# Editing a nanobody against a DUF1905 protein

The target was a DUF1905 domain-containing protein from an Actinomycetes bacterium, and the site lay mostly on its strands and loops.

Target sequence: MDFSFSGEIWIFAGGGSWYFITLPHDLADEIQARSAGQTRGFGSIRVQAQIGTTTWSTSLFRDKKSASYILPLKKEVRLSQKLKAGQSVKVKFSLTEL

Starting nanobody: EVKLVESGGGLVQPGGSLRLSCAASGSISDLLALGWYRQTPGKQRDLVADIYSWGQLNYGDSVKGRFTISRDNTKNTVYLQMNSLKPEDTAVYYCYGNDEDIRDYWGQGTQVTVSS

This is the structural model for those sequences.
Amino acid sequence: MDFSFSGEIWIFAGGGSWYFITLPHDLADEIQARSAGQTRGFGSIRVQAQIGTTTWSTSLFRDKKSASYILPLKKEVRLSQKLKAGQSVKVKFSLTEL
Amino acid sequence: EVKLVESGGGLVQPGGSLRLSCAASGSISDLLALGWYRQTPGKQRDLVADIYSWGQLNYGDSVKGRFTISRDNTKNTVYLQMNSLKPEDTAVYYCYGNDEDIRDYWGQGTQVTVSS
């Protein structure tokens, strides 16, 4: 995996519970620069992500509020790694479409 | 799995308005992104607008201030209100969704024609 960071899991409860981690701003800036001109939609980037022994395919989504990227944590991953909101976790990832 | 069906396209004069609807057969609250693309013949689909599951709204530069995306989770529907329509807005408009397994869902398309 090309990149690594630690972040706190947060929840958005609008219409359903969505779990995210926000990238640190210096890493987000590097990812944005590396992916310039090769993003999907409004700047999302496909990644292979890993927490502990669990790997999965997902996207980094550009988040205007934080001026960073957020990474969604799907239910299967949260159950496998027993992840909860407020927990700090180490995430590894690689860009899959550069 | 989600099935998307568009409606509300048609013929309208420049300066007019249309409201597109996209009804889903599955819950739209399960989608991370939901919105609209458009395509003119011989060109790639262009992203018009979408709404993320956490409420963030995104608009293409050519439609900002004219188009408004919204959703109604109780009706399982996303809307595109298109105001101040121009001939260059003429296209087939596709409803689009993306889920947490990065699966893409597309509607069949609805024609919007802006002509005098």
């Amino acid at each position: 995996m090309d990149f690594s960071f630690s972040g706190e899991i947060w929840i958005f409860a609008g219409g359903g519970s969505w779990y995210f981690i926000t990238l640190p701003h210096d890493l987000a800036d590097e990812i944005q620069a590396r992916s310039a001109g090769q993003t999907r939609g409004f700047g999302s980037i496909r990644v292979q992500a890993q927490i502990g022994t669990t790997t999965w395919s997902t996207s980094l989504f550009r988040d205007k509020k934080s001026a960073s990227y957020i990474l969604p944590l799907k239910k299967e991953v949260r159950l496998s790694q027993k992840l909860k909101a407020g927990q700090s976790v180490k995430v590894k990832f690689s860009l899959t479409e550069l | 799995e989600v099935k998307l069906v568009e409606s509300g396209g048609g013929l309208v004069q420049p300066g007019g308005s249309l409201r597109l609807s996209c009804a889903a057969s599955g819950s739209i609250s399960d989608l991370l992104a939901l919105g609209w693309y458009r395509q003119t013949p011989g060109k790639q689909r262009d992203l018009v607008a979408d709404i993320y599951s956490w409420g963030q709204l995104n608009y293409g530069d050519s439609v900002k201030g004219r188009f408004t995306i919204s959703r109604d989770n109780t009706k399982n529907t996303v809307y595109l209100q298109m105001n101040s329509l121009k001939p260059e807005d003429t296209a087939v408009y596709y409803c689009y969704g993306n889920d947490e397994d990065i699966r893409d869902y597309w509607g069949q398309g609805t024609q919007v024609t802006v002509s005098s």

The site combined the target's aromatic Phe12, Trp18, Phe20, Phe42 and Phe61 with charged residues such as Arg46, Asp63, Lys64 and Lys74. Below, residues not marked as the target's belong to the nanobody, which is numbered sequentially rather than by an antibody scheme. All structures and binding effects were computed, not measured.

## Design 1: G55N/I102L

Gly55 in CDR2 had no steady contact, while Ile102 in CDR3 touched target Arg46 and Thr58. The variant was predicted to bind more strongly than the start and became the running best. Asn55 met target Phe12, and Leu102 added target Ser57 while losing a backbone hydrogen bond to target Arg46. Broader packing may explain the gain, though neither edit was tested alone.

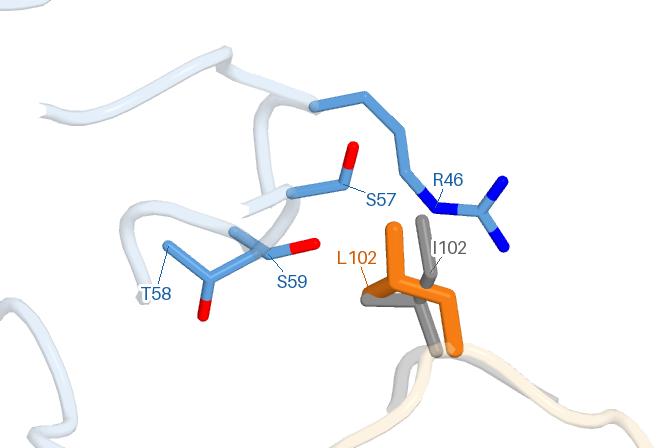
I102L beside target Arg46, Ser57 and Thr58, with the old side chain gray, the new one orange and target residues blue. Each close-up shows one of several predicted models, with close polar atoms joined by dashes; the text follows the consensus of the predictions, so the two can differ.

## Design 2: S29N/N55K

Ser29 in CDR1 grazed target Trp18, and Asn55 rested on target Phe12. The modelled interface was plausibly less stable, so both edits were dropped. Each position kept its partner, but Trp54's hydrogen bond to target Asp63 was among the contacts lost elsewhere, suggesting a disturbed CDR2.

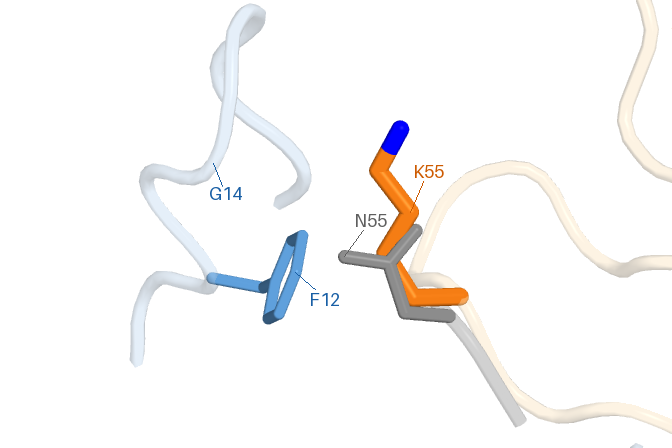
N55K near target Phe12 and Gly14.

## Design 3: L57T

Leu57 in CDR2 made a backbone hydrogen bond to target Lys64. With threonine, predicted association was on par with the running best, which stayed unchanged. The bond survived, presumably because it did not depend on the side chain.

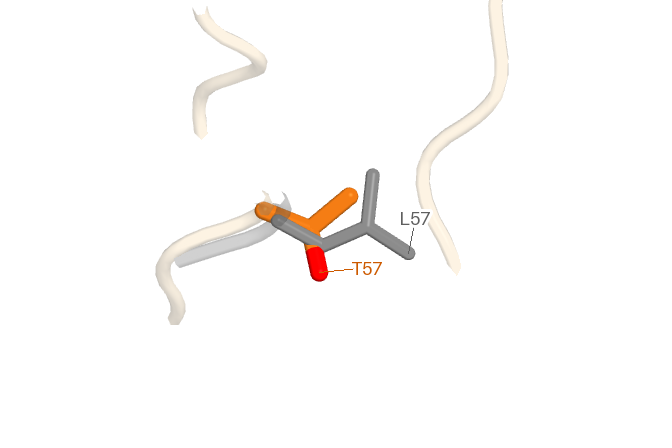
L57T, with no target residue close enough to draw.

## Design 4: N58A/N98W

Asn58 in CDR2 lay against target Phe42, and Asn98 in CDR3 brushed target Arg46 and Phe61. The expected effect on affinity was strongly detrimental, and the pair was discarded. Trp98 reached target Arg40, Phe42, Ser44 and Phe61, but Ala58 left target Phe42 and Trp54 lost its hydrogen bond. Those losses or tryptophan's bulk could have outweighed the new contacts.

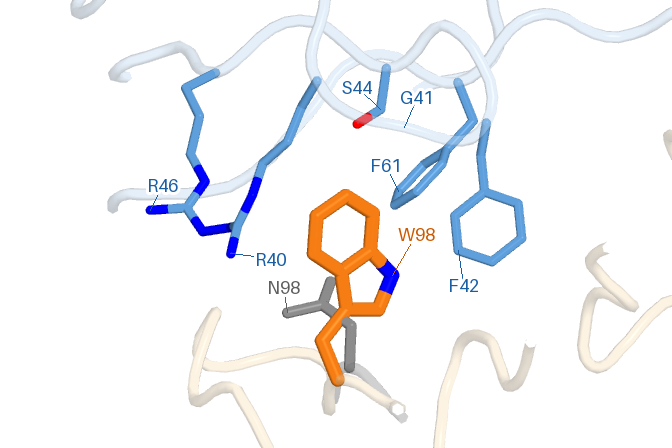
N98W among target Arg40, Phe42, Ser44 and Phe61.

## Design 5: S53E/D104E

Ser53 in CDR2 sat against target Trp18, while Asp104 in CDR3 only skimmed target Arg46. The pair appeared to impair modelled binding severely and was not kept. Glu53 hydrogen-bonded to target Trp18, and Glu104 formed salt bridges with target Arg40 and Arg46. However, Leu32, Trp54 and Asn55 each lost an interaction, perhaps the price of accommodating longer charged side chains.

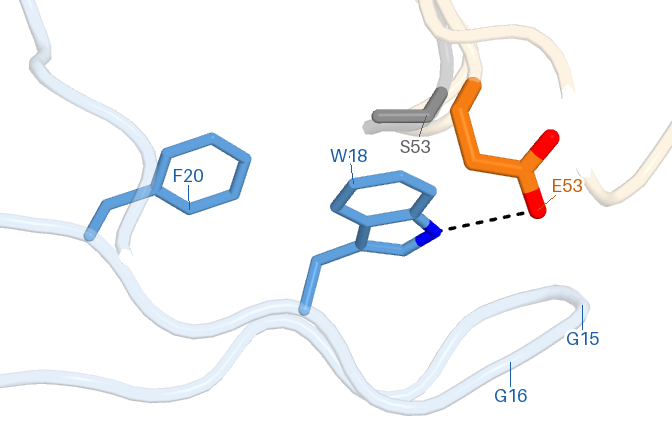
S53E beside target Trp18 and Phe20.

## Design 6: N58M

Here Asn58, which contacted target Phe42, was changed alone. Compared with the running best, N58M was predicted to reduce affinity sharply, so asparagine stayed. Met58 lay against target Lys64 instead, and Trp54 again lost its hydrogen bond. Together with the alanine variant, this suggested that Asn58 helped seat CDR2.

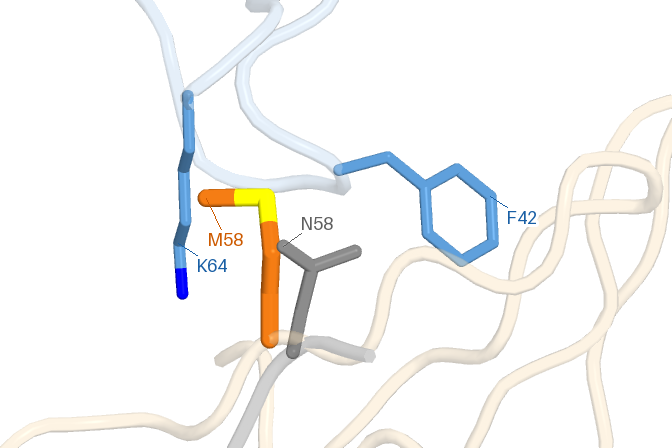
N58M with target Phe42 and Lys64.

## Design 7: W54T

Trp54 in CDR2 nestled among target Phe12, Phe20, Phe61 and Ile70 and hydrogen-bonded to target Asp63. The threonine variant was expected to bind far less strongly and was rejected. Thr54 reached only target Phe12 and Phe20. It likely could not replace an indole, which offers both a broad hydrophobic face and a hydrogen-bond donor.

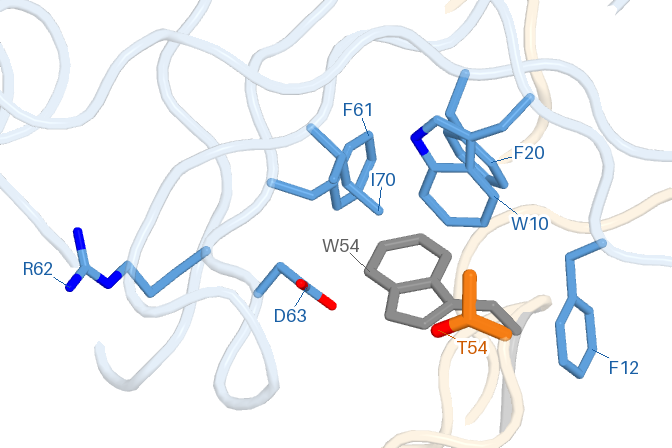
W54T among target Phe12, Phe20, Phe61, Asp63 and Ile70.

## Design 8: Y52F/L102I

Tyr52 in CDR2 touched target Phe61, and Leu102 spanned target Arg46, Ser57 and Thr58. After the edits, the computed interface was plausibly much less stable, and neither was retained. Ile102 reverted to its starting contacts. Phe52 gained target Phe42, while framework Leu47 and CDR2's Asn58 lost it. That rearrangement may have been costly, but the two edits' effects could not be separated.

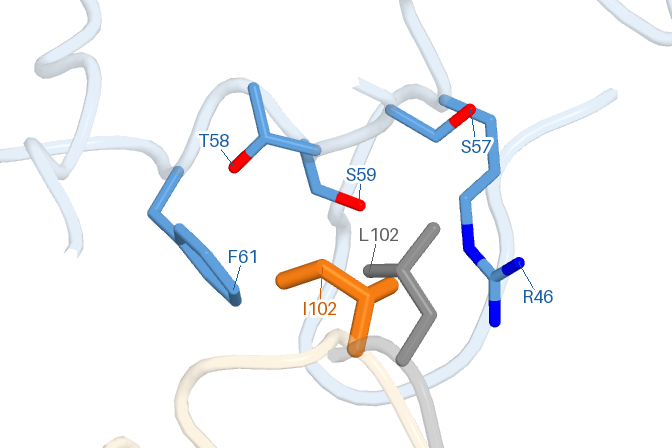
L102I beside target Arg46, Ser57 and Thr58.

## Design 9: Q56E

Gln56 in CDR2 hydrogen-bonded to the backbone of target Arg62 and Lys64 and touched target Asp63. With glutamate, predicted association was heavily disfavored, so glutamine stayed. No reliable pose emerged to show why. Glutamate lacks the amide donor, however, and might be repelled by target Asp63.

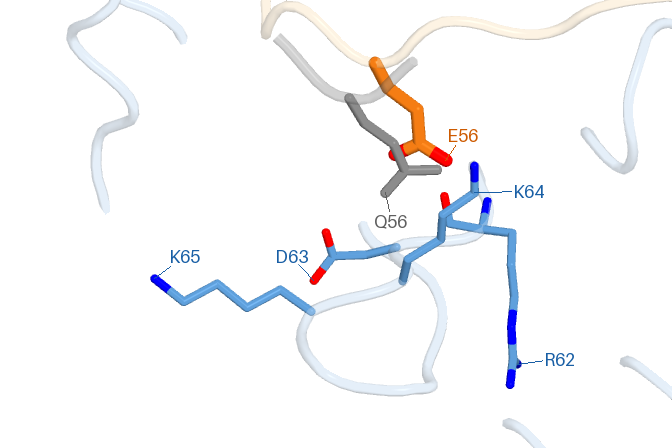
Q56E near target Arg62, Asp63 and Lys64.

## Design 10: Y52I

Tyr52, which leaned on target Phe61, became isoleucine. The expected effect on affinity was highly detrimental, and the edit was dropped. The nanobody could not be placed with confidence, so a poor fit for the β-branched side chain remained only a guess.

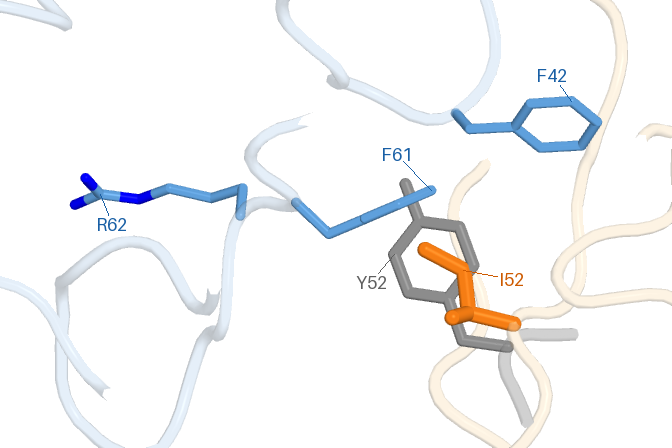
Y52I with target Phe42, Phe61 and Arg62.

## Design 11: S29N

Ser29, in glancing contact with target Trp18, was now edited alone. S29N appeared to have no effect on modelled binding and was not carried forward. Asn29 gained a hydrogen bond to the backbone of target Gly15, perhaps merely replacing one to water. This pointed to N55K as the likelier liability in design 2.

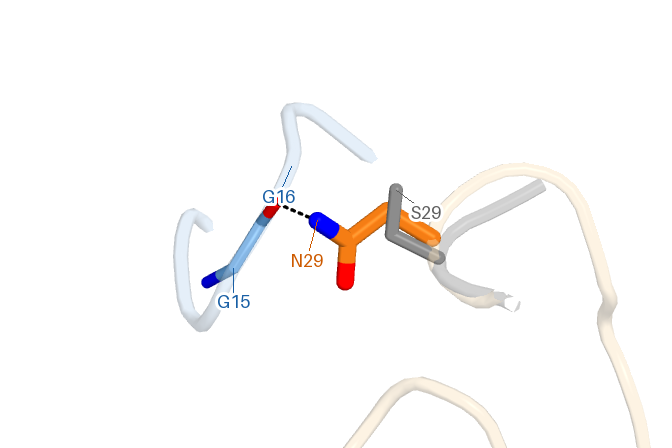
S29N beside target Gly15 and Gly16.

## Design 12: Y59K/D104N

Tyr59 in CDR2 grazed target Phe42, as Asp104 did target Arg46. The pair was predicted to reduce affinity greatly and was set aside. Lys59 had no steady partner, Asn104 stayed marginal, and Trp54, Asn55 and Glu100 each lost an interaction. Both edits made the nanobody more positive, which may suit this lysine- and arginine-rich site poorly.

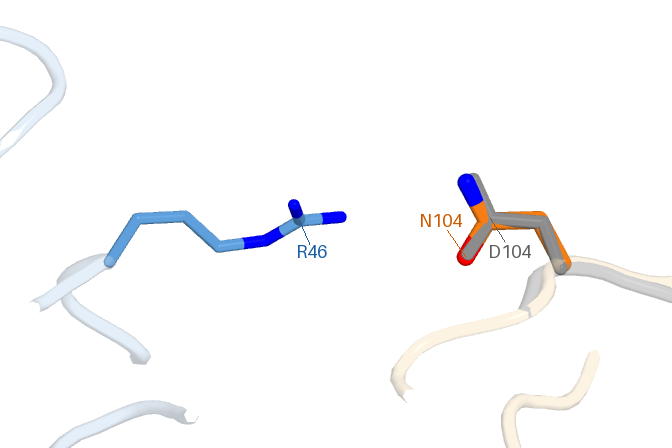
D104N near target Arg46.

## Design 13: S53L

Ser53, next to target Trp18, became leucine. This variant was predicted to bind less strongly, so serine remained. Leu53 added target Phe12, but Trp54 lost target Phe20, and Leu47 and Asp50 lost target Gly41 and Phe42, respectively. Like glutamate, leucine may have been too large to leave its neighbors undisturbed.

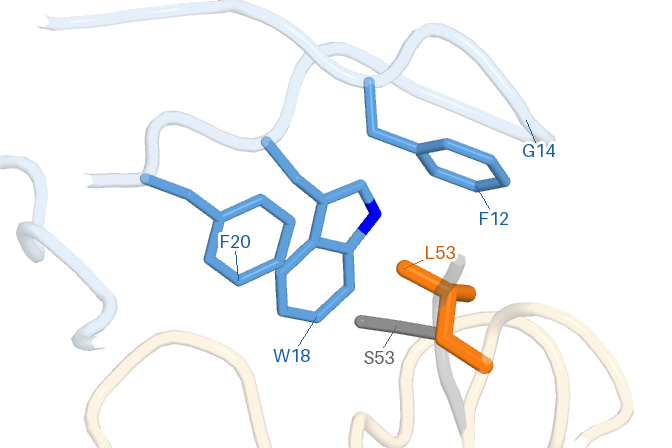
S53L among target Phe12, Trp18 and Phe20.

## Design 14: N98H

Asn98 made only light contact with target Arg46 and Phe61. With histidine, predicted association was favored over the running best, and the edit was adopted. His98 touched the same residues just as lightly, so the contacts did not explain the gain.

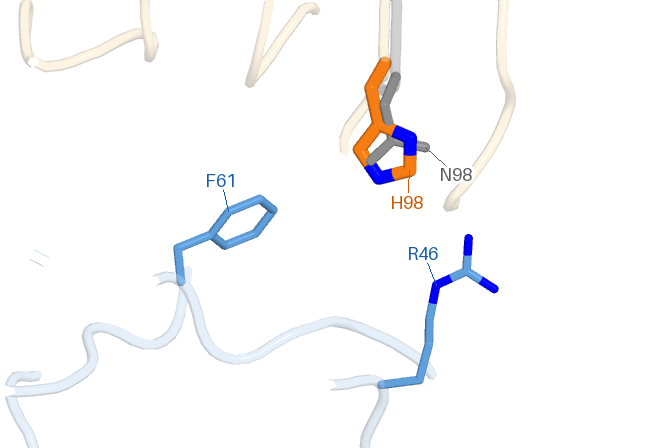
N98H with target Arg46 and Phe61.

## Design 15: A33V

Ala33 in CDR1 had no lasting target contact. A33V appeared to improve modelled binding and joined the running best. Val33 reached target Phe61, likely extending the hydrophobic packing enough to offset a new approach of Asp101 to the like-charged target Glu76.

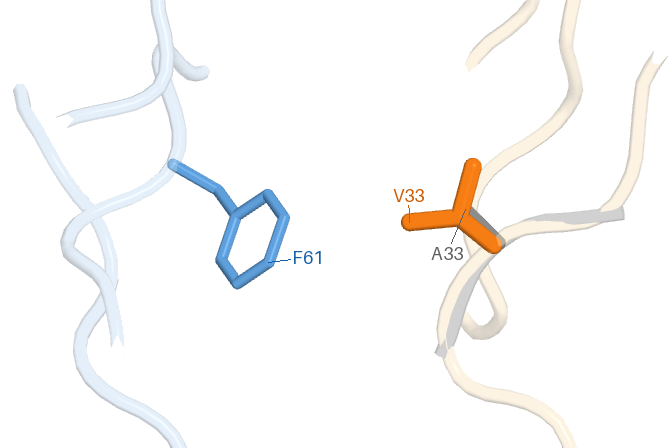
A33V beside target Phe61.

## Design 16: Y52L/N55D

Tyr52 rested on target Phe61, while Asn55 by now only brushed target Phe12. The pair was predicted to preserve affinity, leaving the running best unchanged. Leu52 merely skimmed target Phe61 and Arg62, Asp55 settled against target Phe12, and Asn58 gained a hydrogen bond to target Lys64. Gains may have balanced losses, and in this setting position 52 did not seem to need a ring.

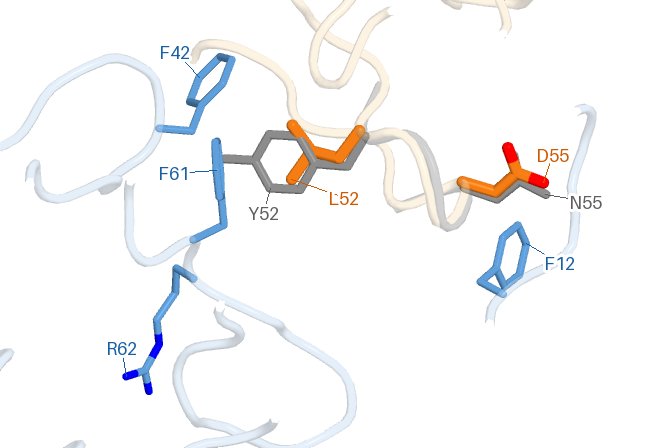
Y52L/N55D with target Phe12, Phe42, Phe61 and Arg62.

## The overall best: A33V/G55N/N98H/I102L

Final sequence: EVKLVESGGGLVQPGGSLRLSCAASGSISDLLVLGWYRQTPGKQRDLVADIYSWNQLNYGDSVKGRFTISRDNTKNTVYLQMNSLKPEDTAVYYCYGHDEDLRDYWGQGTQVTVSS

This nanobody, from design 15, had a confidently modelled interface and was predicted to bind far better than the start.

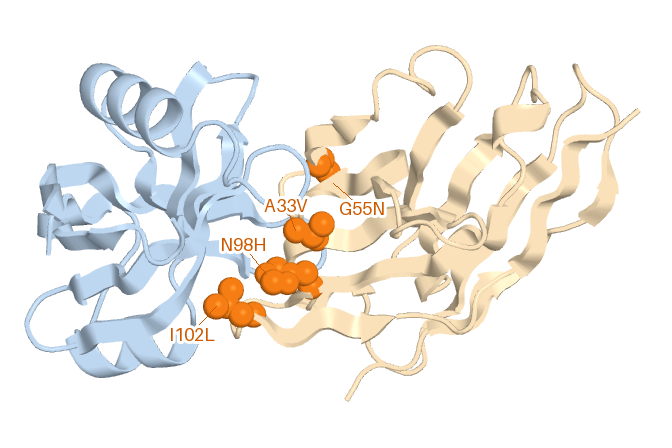
The final complex, with the target pale blue, the nanobody pale orange and the side chains of A33V/G55N/N98H/I102L as orange spheres.

## What this target wants from a binder

The predictions favored an interface anchored by CDR2: tryptophan at 54 in the target's aromatic cluster, a neutral amide at 56 against the target backbone, and asparagine at 58 beside target Phe42. They also favored a small residue at 53, valine at 33 against target Phe61, histidine at 98, and Asn55 with Leu102 as a pair. Tyrosine was the safest choice at 52, although leucine was tolerated alongside Asp55. The contacts of Leu32, Leu47, Glu100 and Asp101 were present in both the starting and final designs, but those positions went untested.

The predictions argued against shrinking Trp54, placing an acid at 56, enlarging Ser53, replacing Asn58 or putting isoleucine at 52, and more tentatively against adding positive charge. New contacts generally did not pay when established CDR2 contacts were lost with them.